# Mutating a nanobody against a SiaC family protein

The target was a SiaC family regulatory phosphoprotein domain-containing protein from Persicobacteraceae.

Target sequence: MNDFYLKATAKTPEVRFESESGNFLFEGRSILENSVDFYKPLNEWLDSFLEVPTPKIHMDVKFEYFNTSSSKCLVEILRKLEKAHMSGKTKVHVDWYYEEEDEDMLDSGEDFRQIVNFPVQLCMMDDNY

Starting nanobody, numbered sequentially along the chain: QVQLVESGGGLVQAGGSLRLSCAASGSISDFLFMGWYRQAPGKQRELVAVIANGGGTHYADSVEGRSTISSDNAKNTVYLQLSSLKPEDTAVYYCNAIRLAPDGSGILLIYWGQGTQVTVSS

Backbone model:
């Protein structure tokens, strides 16, 4: 199956989900009032991918910011990954990135780590870039 | 501020059944997910079952086929029915709930109960 790719905009993140590697990326801002329509094609792609997933899935989450409706969509995506992980079809690992000063993003990553049944690593971003 | 109170734990013989209940102090229709986790002695907490607001469920392999998670919105209660209990099901069982903060910030609010002990004797 083809990879899923969306280019970032001012209000929507870059999304790159690679079907052969199982490397997944969210990066940027997710601030649309109606995030359901934005994430719908990704959820459809993910449902197909998870029928026969790669042996491992590695997701990088590099949000600068995400709003209420995006949080709902993100939790729903993570629960799909969790179901596949718990069934033994794949092994999921998430790296959750946050900037040093962004306590809200760090706290969000801690919350997700507590509720999902796969590893979530909290990764502070380096100022050198 | 939401409180979750578990009940229904206890001592049961292998092959028996239990129904765990989790009563919420507020409306459960506002949660995205509710679920049950368990922690056996010397082990990390693990997910047992999850129910989404829309009714979708999923289960750990270790309880698939012998457990049912359900909700009663009128009673603000989520249930976990466990059957064919095994000694390895012995654990403290925790109720969990996840909602979005009502202020529109996108922050998740995560609530945990204090746990109920299930002990399965051989």
């Amino acid at each position: 199956m083809n990879d899923f790719y969306l280019k970032a905009t001012a209000k929507t993140p870059e999304v790159r989900f690679e079907s052969e590697s199982g490397n997944f990326l969210f990066e940027g801002r997710s601030i649309l009032e109606n995030s359901v329509d934005f994430y719908k094609p990704l959820n459809e792609w993910l449902d197909s991918f998870l029928e026969v997933p790669t042996p491992k899935i590695h997701m990088d989450v590099k949000f600068e910011y995400f709003n209420t409706s995006s949080s709902k969509c993100l939790v729903e995506i993570l629960r799909k990954l969790e179901k596949a992980h718990m069934s033994g079809k794949t092994k999921v690992h998430v790296d959750w990135y946050y900037e040093e000063e962004d306590e809200d993003m760090l706290d969000s990553g801690e919350d997700f780590r507590q509720i999902v049944n796969f590893p979530v690593q909290l990764c502070m971003m380096d100022d050198n870039y | 501020q939401v409180q979750l109170v578990e009940s229904g734990g206890g001592l049961v013989q292998a092959g028996g059944s239990l129904r765990l209940s989790c009563a919420a102090s507020g409306s459960i229709s506002d949660f995205l997910f509710m679920g049950w986790y368990r922690q056996a002695p010397g082990k990390q907490r693990e997910l047992v079952a999850v129910i989404a607001n829309g009714g979708g469920t999923h289960y750990a392999d270790s309880v698939e086929g012998r457990s049912t998670i359900s909700s009663d919105n009128a009673k603000n209660t989520v249930y976990l029915q466990l059957s064919s209990l095994k000694p390895e099901d012995t654990a403290v069982y925790y109720c969990n709930a996840i909602r979005l903060a009502p202020d529109g910030s996108g922050i998740l609010l995560i609530y945990w109960g204090q746990g109920t002990q299930v002990t399965v004797s051989s």

All structures and outcomes here were computed, and none has been checked by experiment.

## Round 1

The V50A variant was predicted to underperform the template, the best design so far and initially the starting nanobody. The binder's Val50, in CDR2, had rested against Arg79 on a target helix, whereas the alanine variant could not be placed reliably. Alanine may have been too small to support the long arginine side chain.

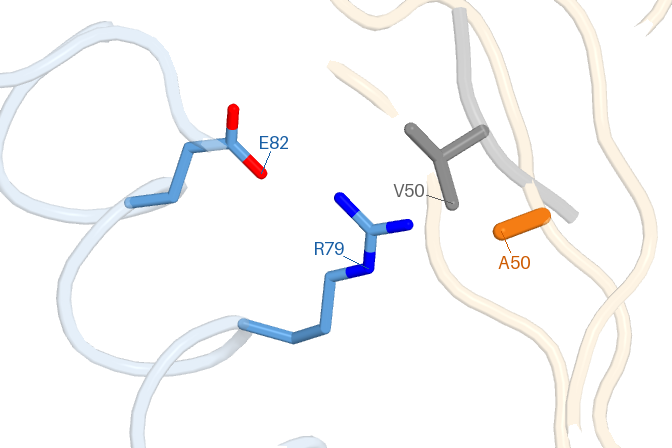
V50A beside target Arg79 and Glu82, with the old side chain in gray, the new one in orange and target residues in blue. In every panel, a dashed line is a polar contact in that particular model; some don't hold up in repeat predictions, and the text doesn't count them.

## Round 2

For L100F+L108A, predicted binding was weaker than the template's. In the binder's CDR3, Leu100 had met target Thr68, and Leu108 had covered Val75 and Phe112. No dependable complex emerged. Crowding by phenylalanine and lost hydrophobic contact at alanine were both plausible causes.

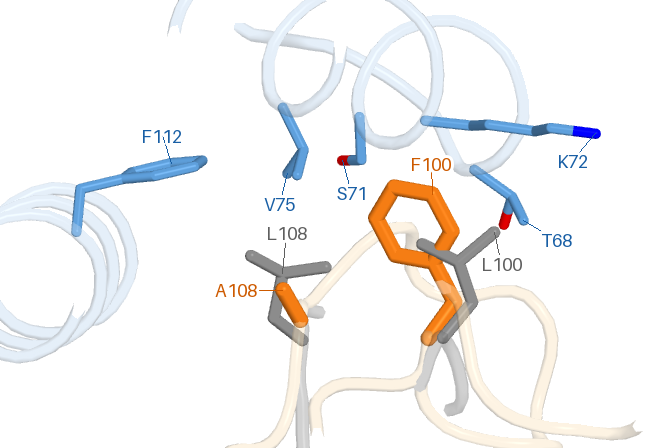
L100F+L108A overlaid on the template's pose, near target Thr68, Lys72, Val75 and Phe112.

## Round 3

After F33R+I98W, the modelled interface was plausibly less stable. The binder's Phe33, in CDR1, had lain across target Val75, Glu76 and Arg79, while Ile98 in CDR3 met Ile115. The variant's placement was uncertain. Arginine may have been repelled by Arg79, or tryptophan may have been too bulky.

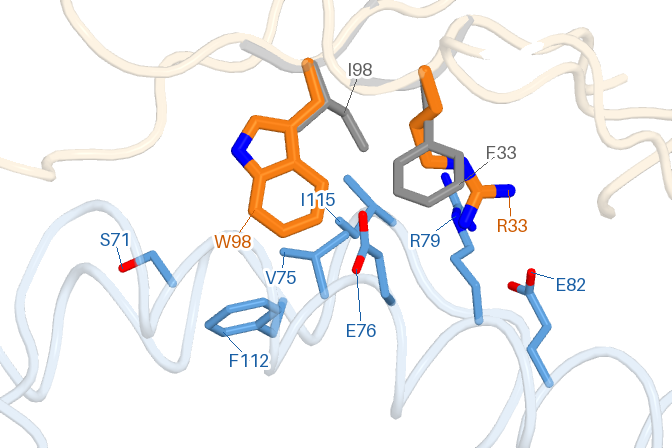
F33R+I98W overlaid on the template's pose, near target Val75, Glu76, Arg79 and Ile115.

## Round 4

With T57S+L108G, predicted affinity fell, and no clear binding mode remained. The binder's Thr57, in CDR2, had only grazed target Lys83. Glycine at 108 removed the whole side chain that had covered Val75 and Phe112, making it the likelier, though unproven, culprit.

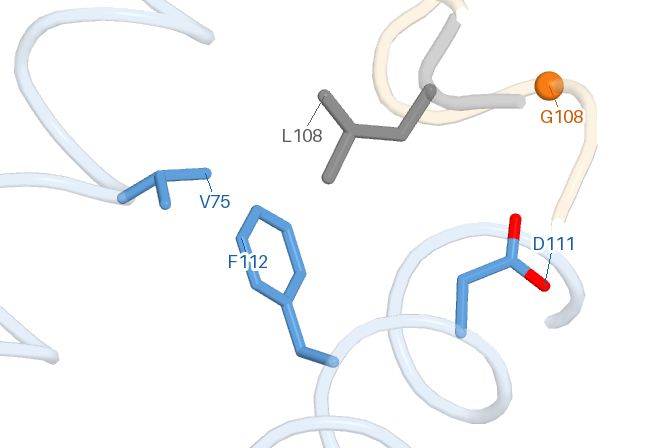
L108G near target Val75, Asp111 and Phe112.

## Round 5

M34I brought a possible loss of predicted affinity. The binder's Met34, in CDR1, had no consistent contact with the target, yet the variant lacked a reliable pose. The contacts did not explain this, although the residue usually points into a nanobody's core, where a branched replacement could disturb the loop.

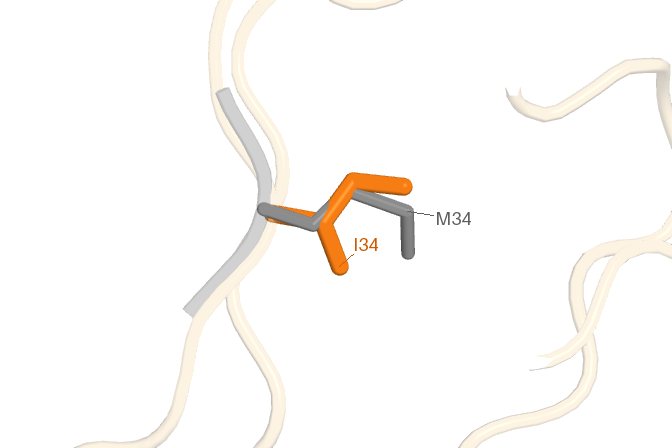
M34I overlaid on the template's pose, with no target residue close enough to draw.

## Round 6

The F33L+G106P variant was predicted to fall short of the template, and its position on the target was unresolved. Leucine removed the binder's ring over target Val75, Glu76 and Arg79. In CDR3, the Gly106 backbone had hydrogen-bonded to target Thr68 and Ser71, an arrangement that proline, rigid and lacking an amide hydrogen, might disrupt.

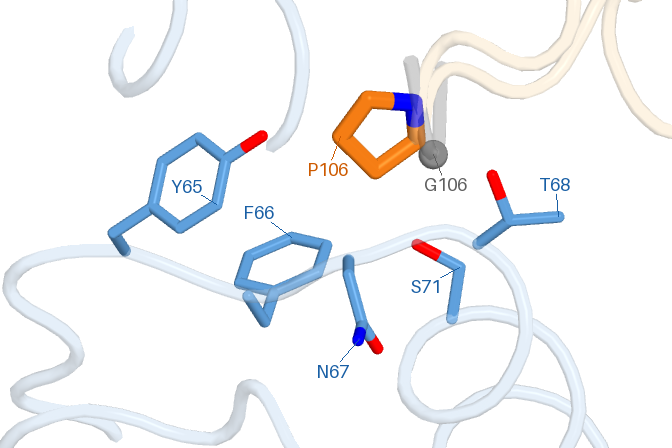
G106P overlaid on the template's pose, near target Phe66, Asn67, Thr68 and Ser71.

## Round 7

Binding of F33L+H58D was computed to be weaker, again without a trustworthy pose. The binder's His58, in CDR2, had leaned on target Arg79 and Lys83 and hydrogen-bonded to Glu82. Aspartate might have repelled that glutamate, but the accompanying loss of the Phe33 ring could equally have been responsible.

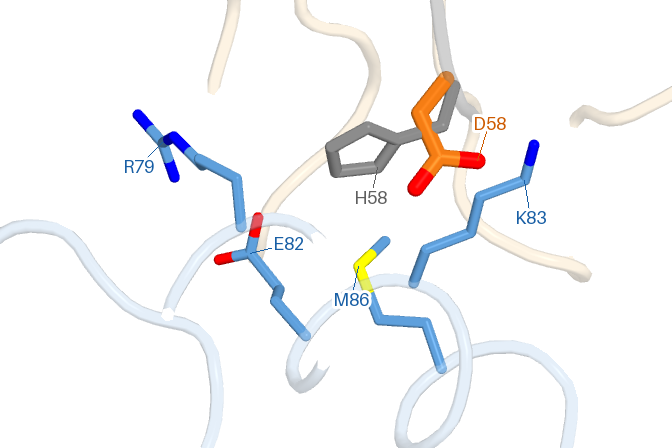
H58D overlaid on the template's pose, near target Arg79, Glu82, Lys83 and Met86.

## Round 8

The predicted interface after F33Y+L108I was plausibly more stable, and this variant became the template. The binder's Tyr33 kept a ring against target Val75 and Arg79, though no longer against Glu76. Ile108 retained target Phe112 and exchanged Val75 for Asp111. Both mutations preserved bulk, perhaps refining the fit, but neither could be credited alone.

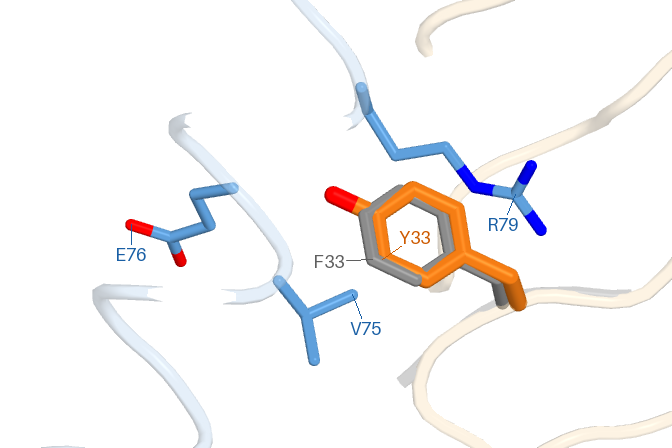
F33Y beside target Val75, Glu76 and Arg79.

## Round 9

When M34I was introduced into the new template, predicted affinity dropped. As before, the binder's methionine made no lasting target contact and the isoleucine variant had no convincing pose. The repetition suggested an indirect, structural role for Met34.

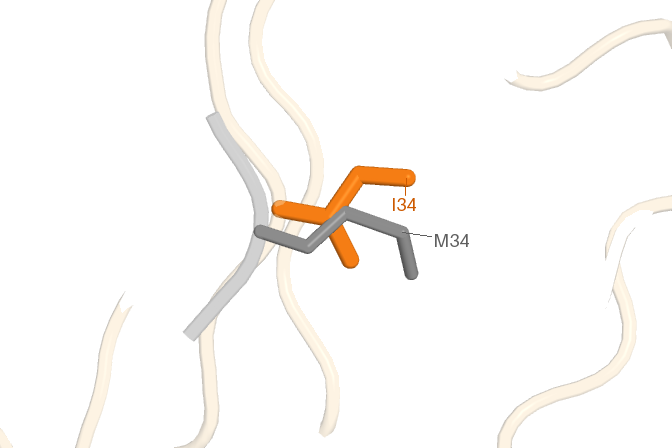
M34I, with no target residue near enough to be shown.

## Round 10

V50P+Y59H appeared to leave predicted affinity about unchanged, so the template stayed. In the binder's CDR2, proline brushed target Arg79 and Glu82 much as valine did in this template, and histidine, like tyrosine, only skimmed Met86. Proline's ring may have preserved nonpolar bulk that alanine lacked. Elsewhere, the binder's Ile110 and Trp112 picked up contacts with target Gln114, without a net benefit.

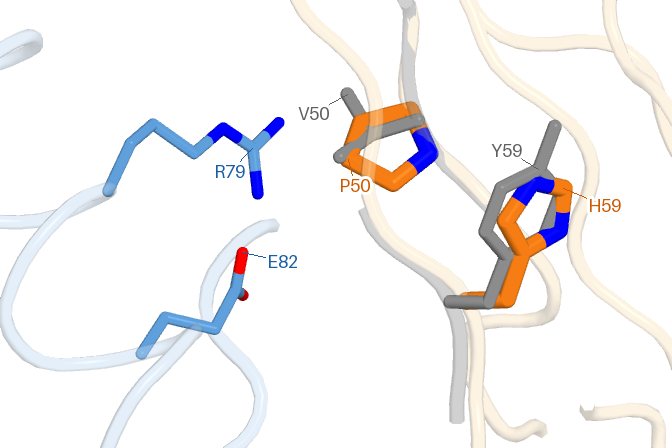
V50P+Y59H, with target Arg79 and Glu82.

## Round 11

The Y33S+I108T variant was predicted to perform far worse than the template. It could not be positioned with confidence. Small polar side chains replaced both the binder's ring on target Val75 and Arg79 and its isoleucine on Asp111 and Phe112, probably sacrificing much buried surface.

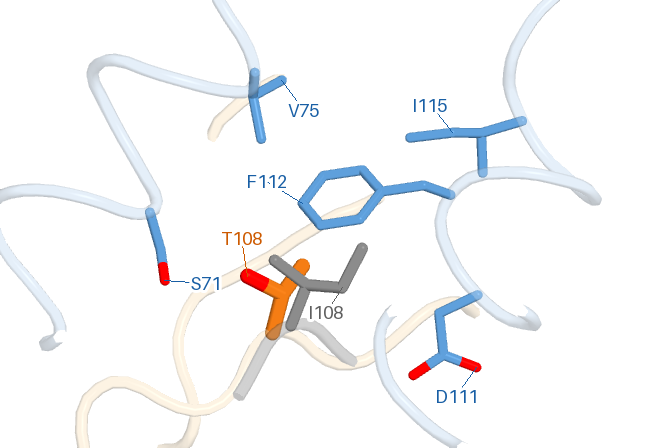
I108T overlaid on the template's pose, near target Val75, Asp111, Phe112 and Ile115.

## Round 12

For Y59F+G104L, predicted binding was stronger, and both mutations were carried forward. The binder's Phe59 remained marginal to target Met86, and Leu104 in CDR3 kept glycine's backbone hydrogen bond to Thr68. The visible gains lay elsewhere: binder Ile110 met target Gln114, and framework Trp112 hydrogen-bonded to it. Similar contacts had appeared in round 10 without an improvement, so the cause remained unclear.

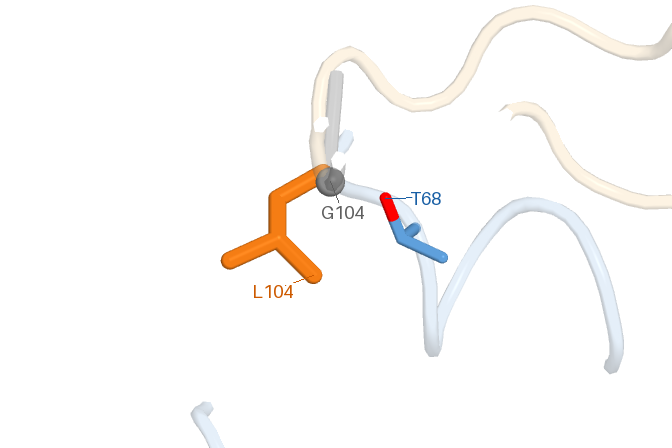
G104L beside target Thr68.

## Round 13

After Y33T+I108V, the modelled interface looked far less stable, with no well-defined pose. Threonine lacked the ring that had covered target Val75 and Arg79, and valine shortened the binder's reach toward Asp111 and Phe112. Keeping a hydrophobic residue at 108 did not save this pair.

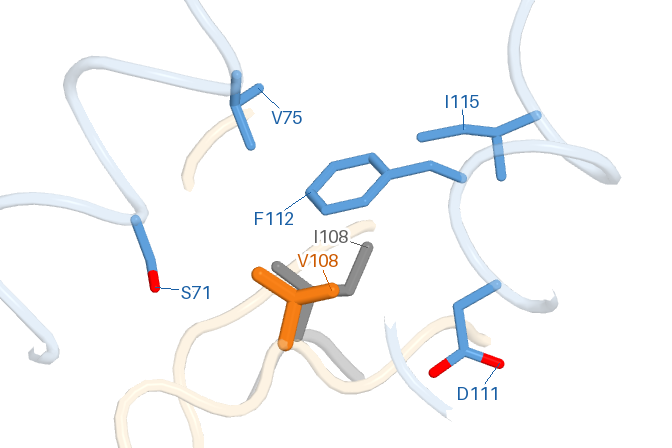
I108V near target Val75, Asp111, Phe112 and Ile115.

## Round 14

With L104D, predicted affinity rose sharply, and the variant became the template. The binder's Asp104 only grazed target Tyr65, Asn67 and Thr68. The backbone hydrogen bond to Thr68 passed from position 104 to neighbouring Asp103, while binder Val50 eased away from Arg79. Aspartate may have suited an exposed turn better than leucine and helped the loop settle, but its own sparse contacts did not explain so large a gain.

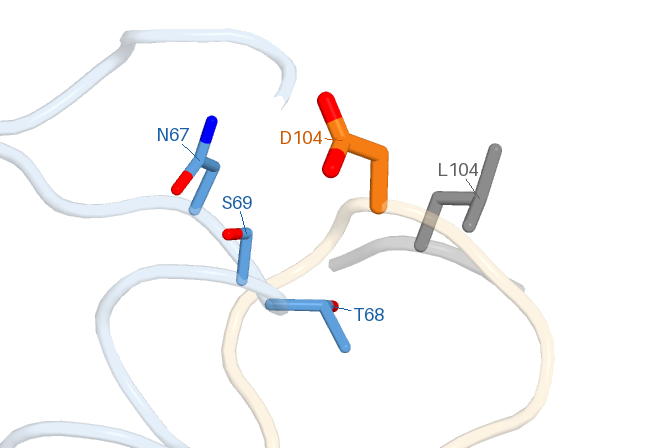
L104D near target Asn67, Thr68 and Ser69.

## Round 15

L100V+D103R pointed to a large loss of predicted affinity. The binder's Val100 kept leucine's contacts with target Thr68 and Lys72 and added Ser71, and Arg103 retained the backbone bond to Thr68. Binder Asp104 gained a backbone bond to Tyr65, but framework Leu47 lost Glu82. Reversing a charge in the vicinity of target Lys72 may have been costly, though the mutations were not tested separately.

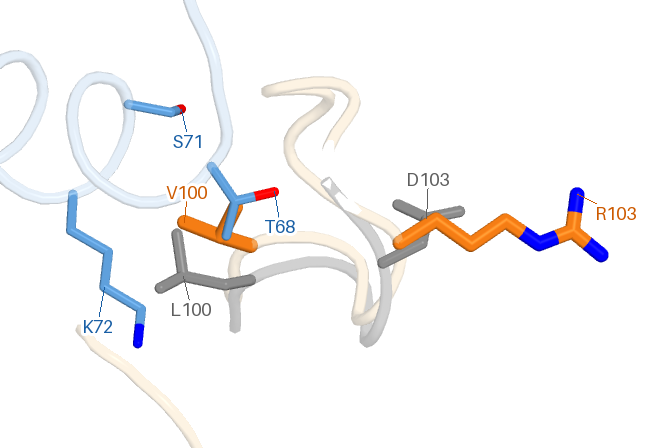
L100V+D103R near target Thr68, Ser71 and Lys72.

## Round 16

The V50D+S105F variant was predicted to fall far below the template. The binder's Asp50 turned valine's glancing contact into a salt bridge with target Arg79. Phe105, in CDR3, kept serine's backbone bond to Thr68, added one to Tyr65 and lay against the target's Tyr65, Asp104 and Met105. Further hydrogen bonds formed, including one from binder Tyr37 to Arg79.

However, binder Leu47 lost target Glu82 and Asn117, and His58 lost its bond to Glu82. The new contacts seemed to have come at the expense of the established ones.

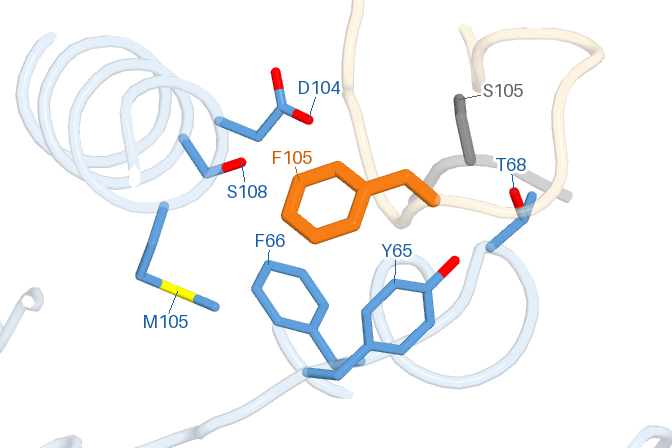
S105F among target Tyr65, Phe66, Thr68, Asp104 and Met105.

## Round 17

Binding of the Y33D variant was computed to be weaker than the template's. The binder's Asp33 formed a salt bridge with target Arg79 but gave up tyrosine's packing against that residue and Val75. Binder Asp104 also gained contact with Asn67 and a hydrogen bond to the Thr68 backbone. This single mutation suggested that covering the patch with a ring was worth more than pairing its charge.

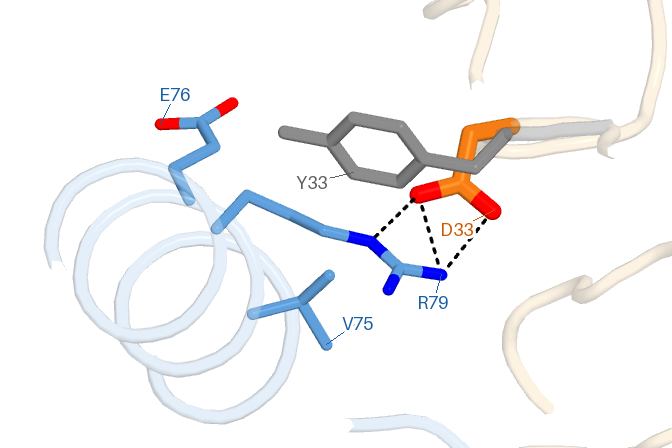
Y33D beside target Val75, Glu76 and Arg79.

## Round 18

After A101I+I107Y, the predicted interface appeared much less stable. Both original CDR3 residues had merely brushed target Thr68. The binder's Ile101 now made a backbone bond to it, and Tyr107 leaned on and hydrogen-bonded to the target's Asp104. The Thr68 bond from binder Asp103 shifted back to binder Asp104, suggesting that the larger side chains had undone a favorable loop arrangement.

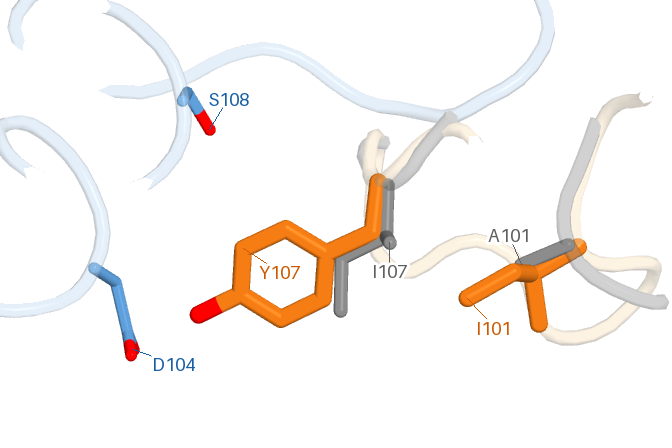
A101I+I107Y, with target Asp104 and Ser108.

## What the predictions favor

The best design came from round 14 and carried F33Y+Y59F+G104D+L108I. It was predicted to bind far better than the starting nanobody, with a confidently modelled interface.

Final sequence: QVQLVESGGGLVQAGGSLRLSCAASGSISDFLYMGWYRQAPGKQRELVAVIANGGGTHFADSVEGRSTISSDNAKNTVYLQLSSLKPEDTAVYYCNAIRLAPDDSGIILIYWGQGTQVTVSS

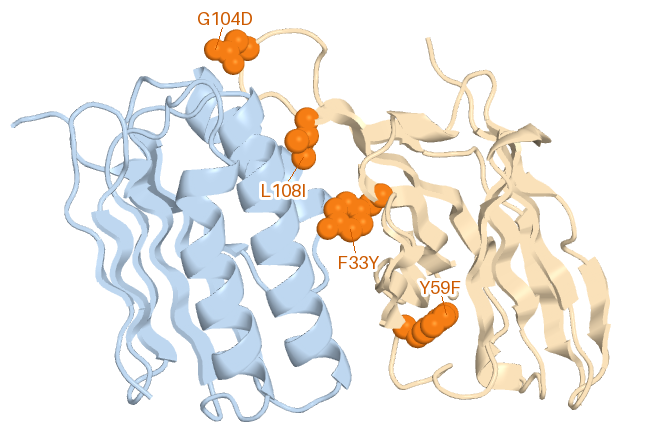
The final complex, with the target in pale blue, the binder in pale orange and side chains that differ from the start as orange spheres.

The predictions favored an aromatic ring at binder position 33, over target Val75 and Arg79, and a full-sized aliphatic residue at 108, against Asp111 and Phe112. They also favored aspartate at 104, in a CDR3 loop whose backbone at 103, 105 and 106 hydrogen-bonded to target Thr68, with Gly106 also reaching Ser71.

Around these, the best model retained hydrophobic binder residues: Leu32 and Leu100 on target Lys72, Ile98 and Ile110 on Ile115, and Leu47 on Glu82, Met86 and Asn117. Hydrogen bonds joined binder His58 to Glu82, Tyr37 to the Ile115 backbone and Trp112 to Gln114. Several of these positions were never varied, so their preferences remained untested.

The predictions argued against replacing binder Met34 with isoleucine, trimming Val50 to alanine, or trading the ring at 33 for a salt bridge. On the weaker evidence of paired mutations, they also disfavored shrinking position 108, reversing the charge at 103, and adding bulk to CDR3 at 101, 105 or 107.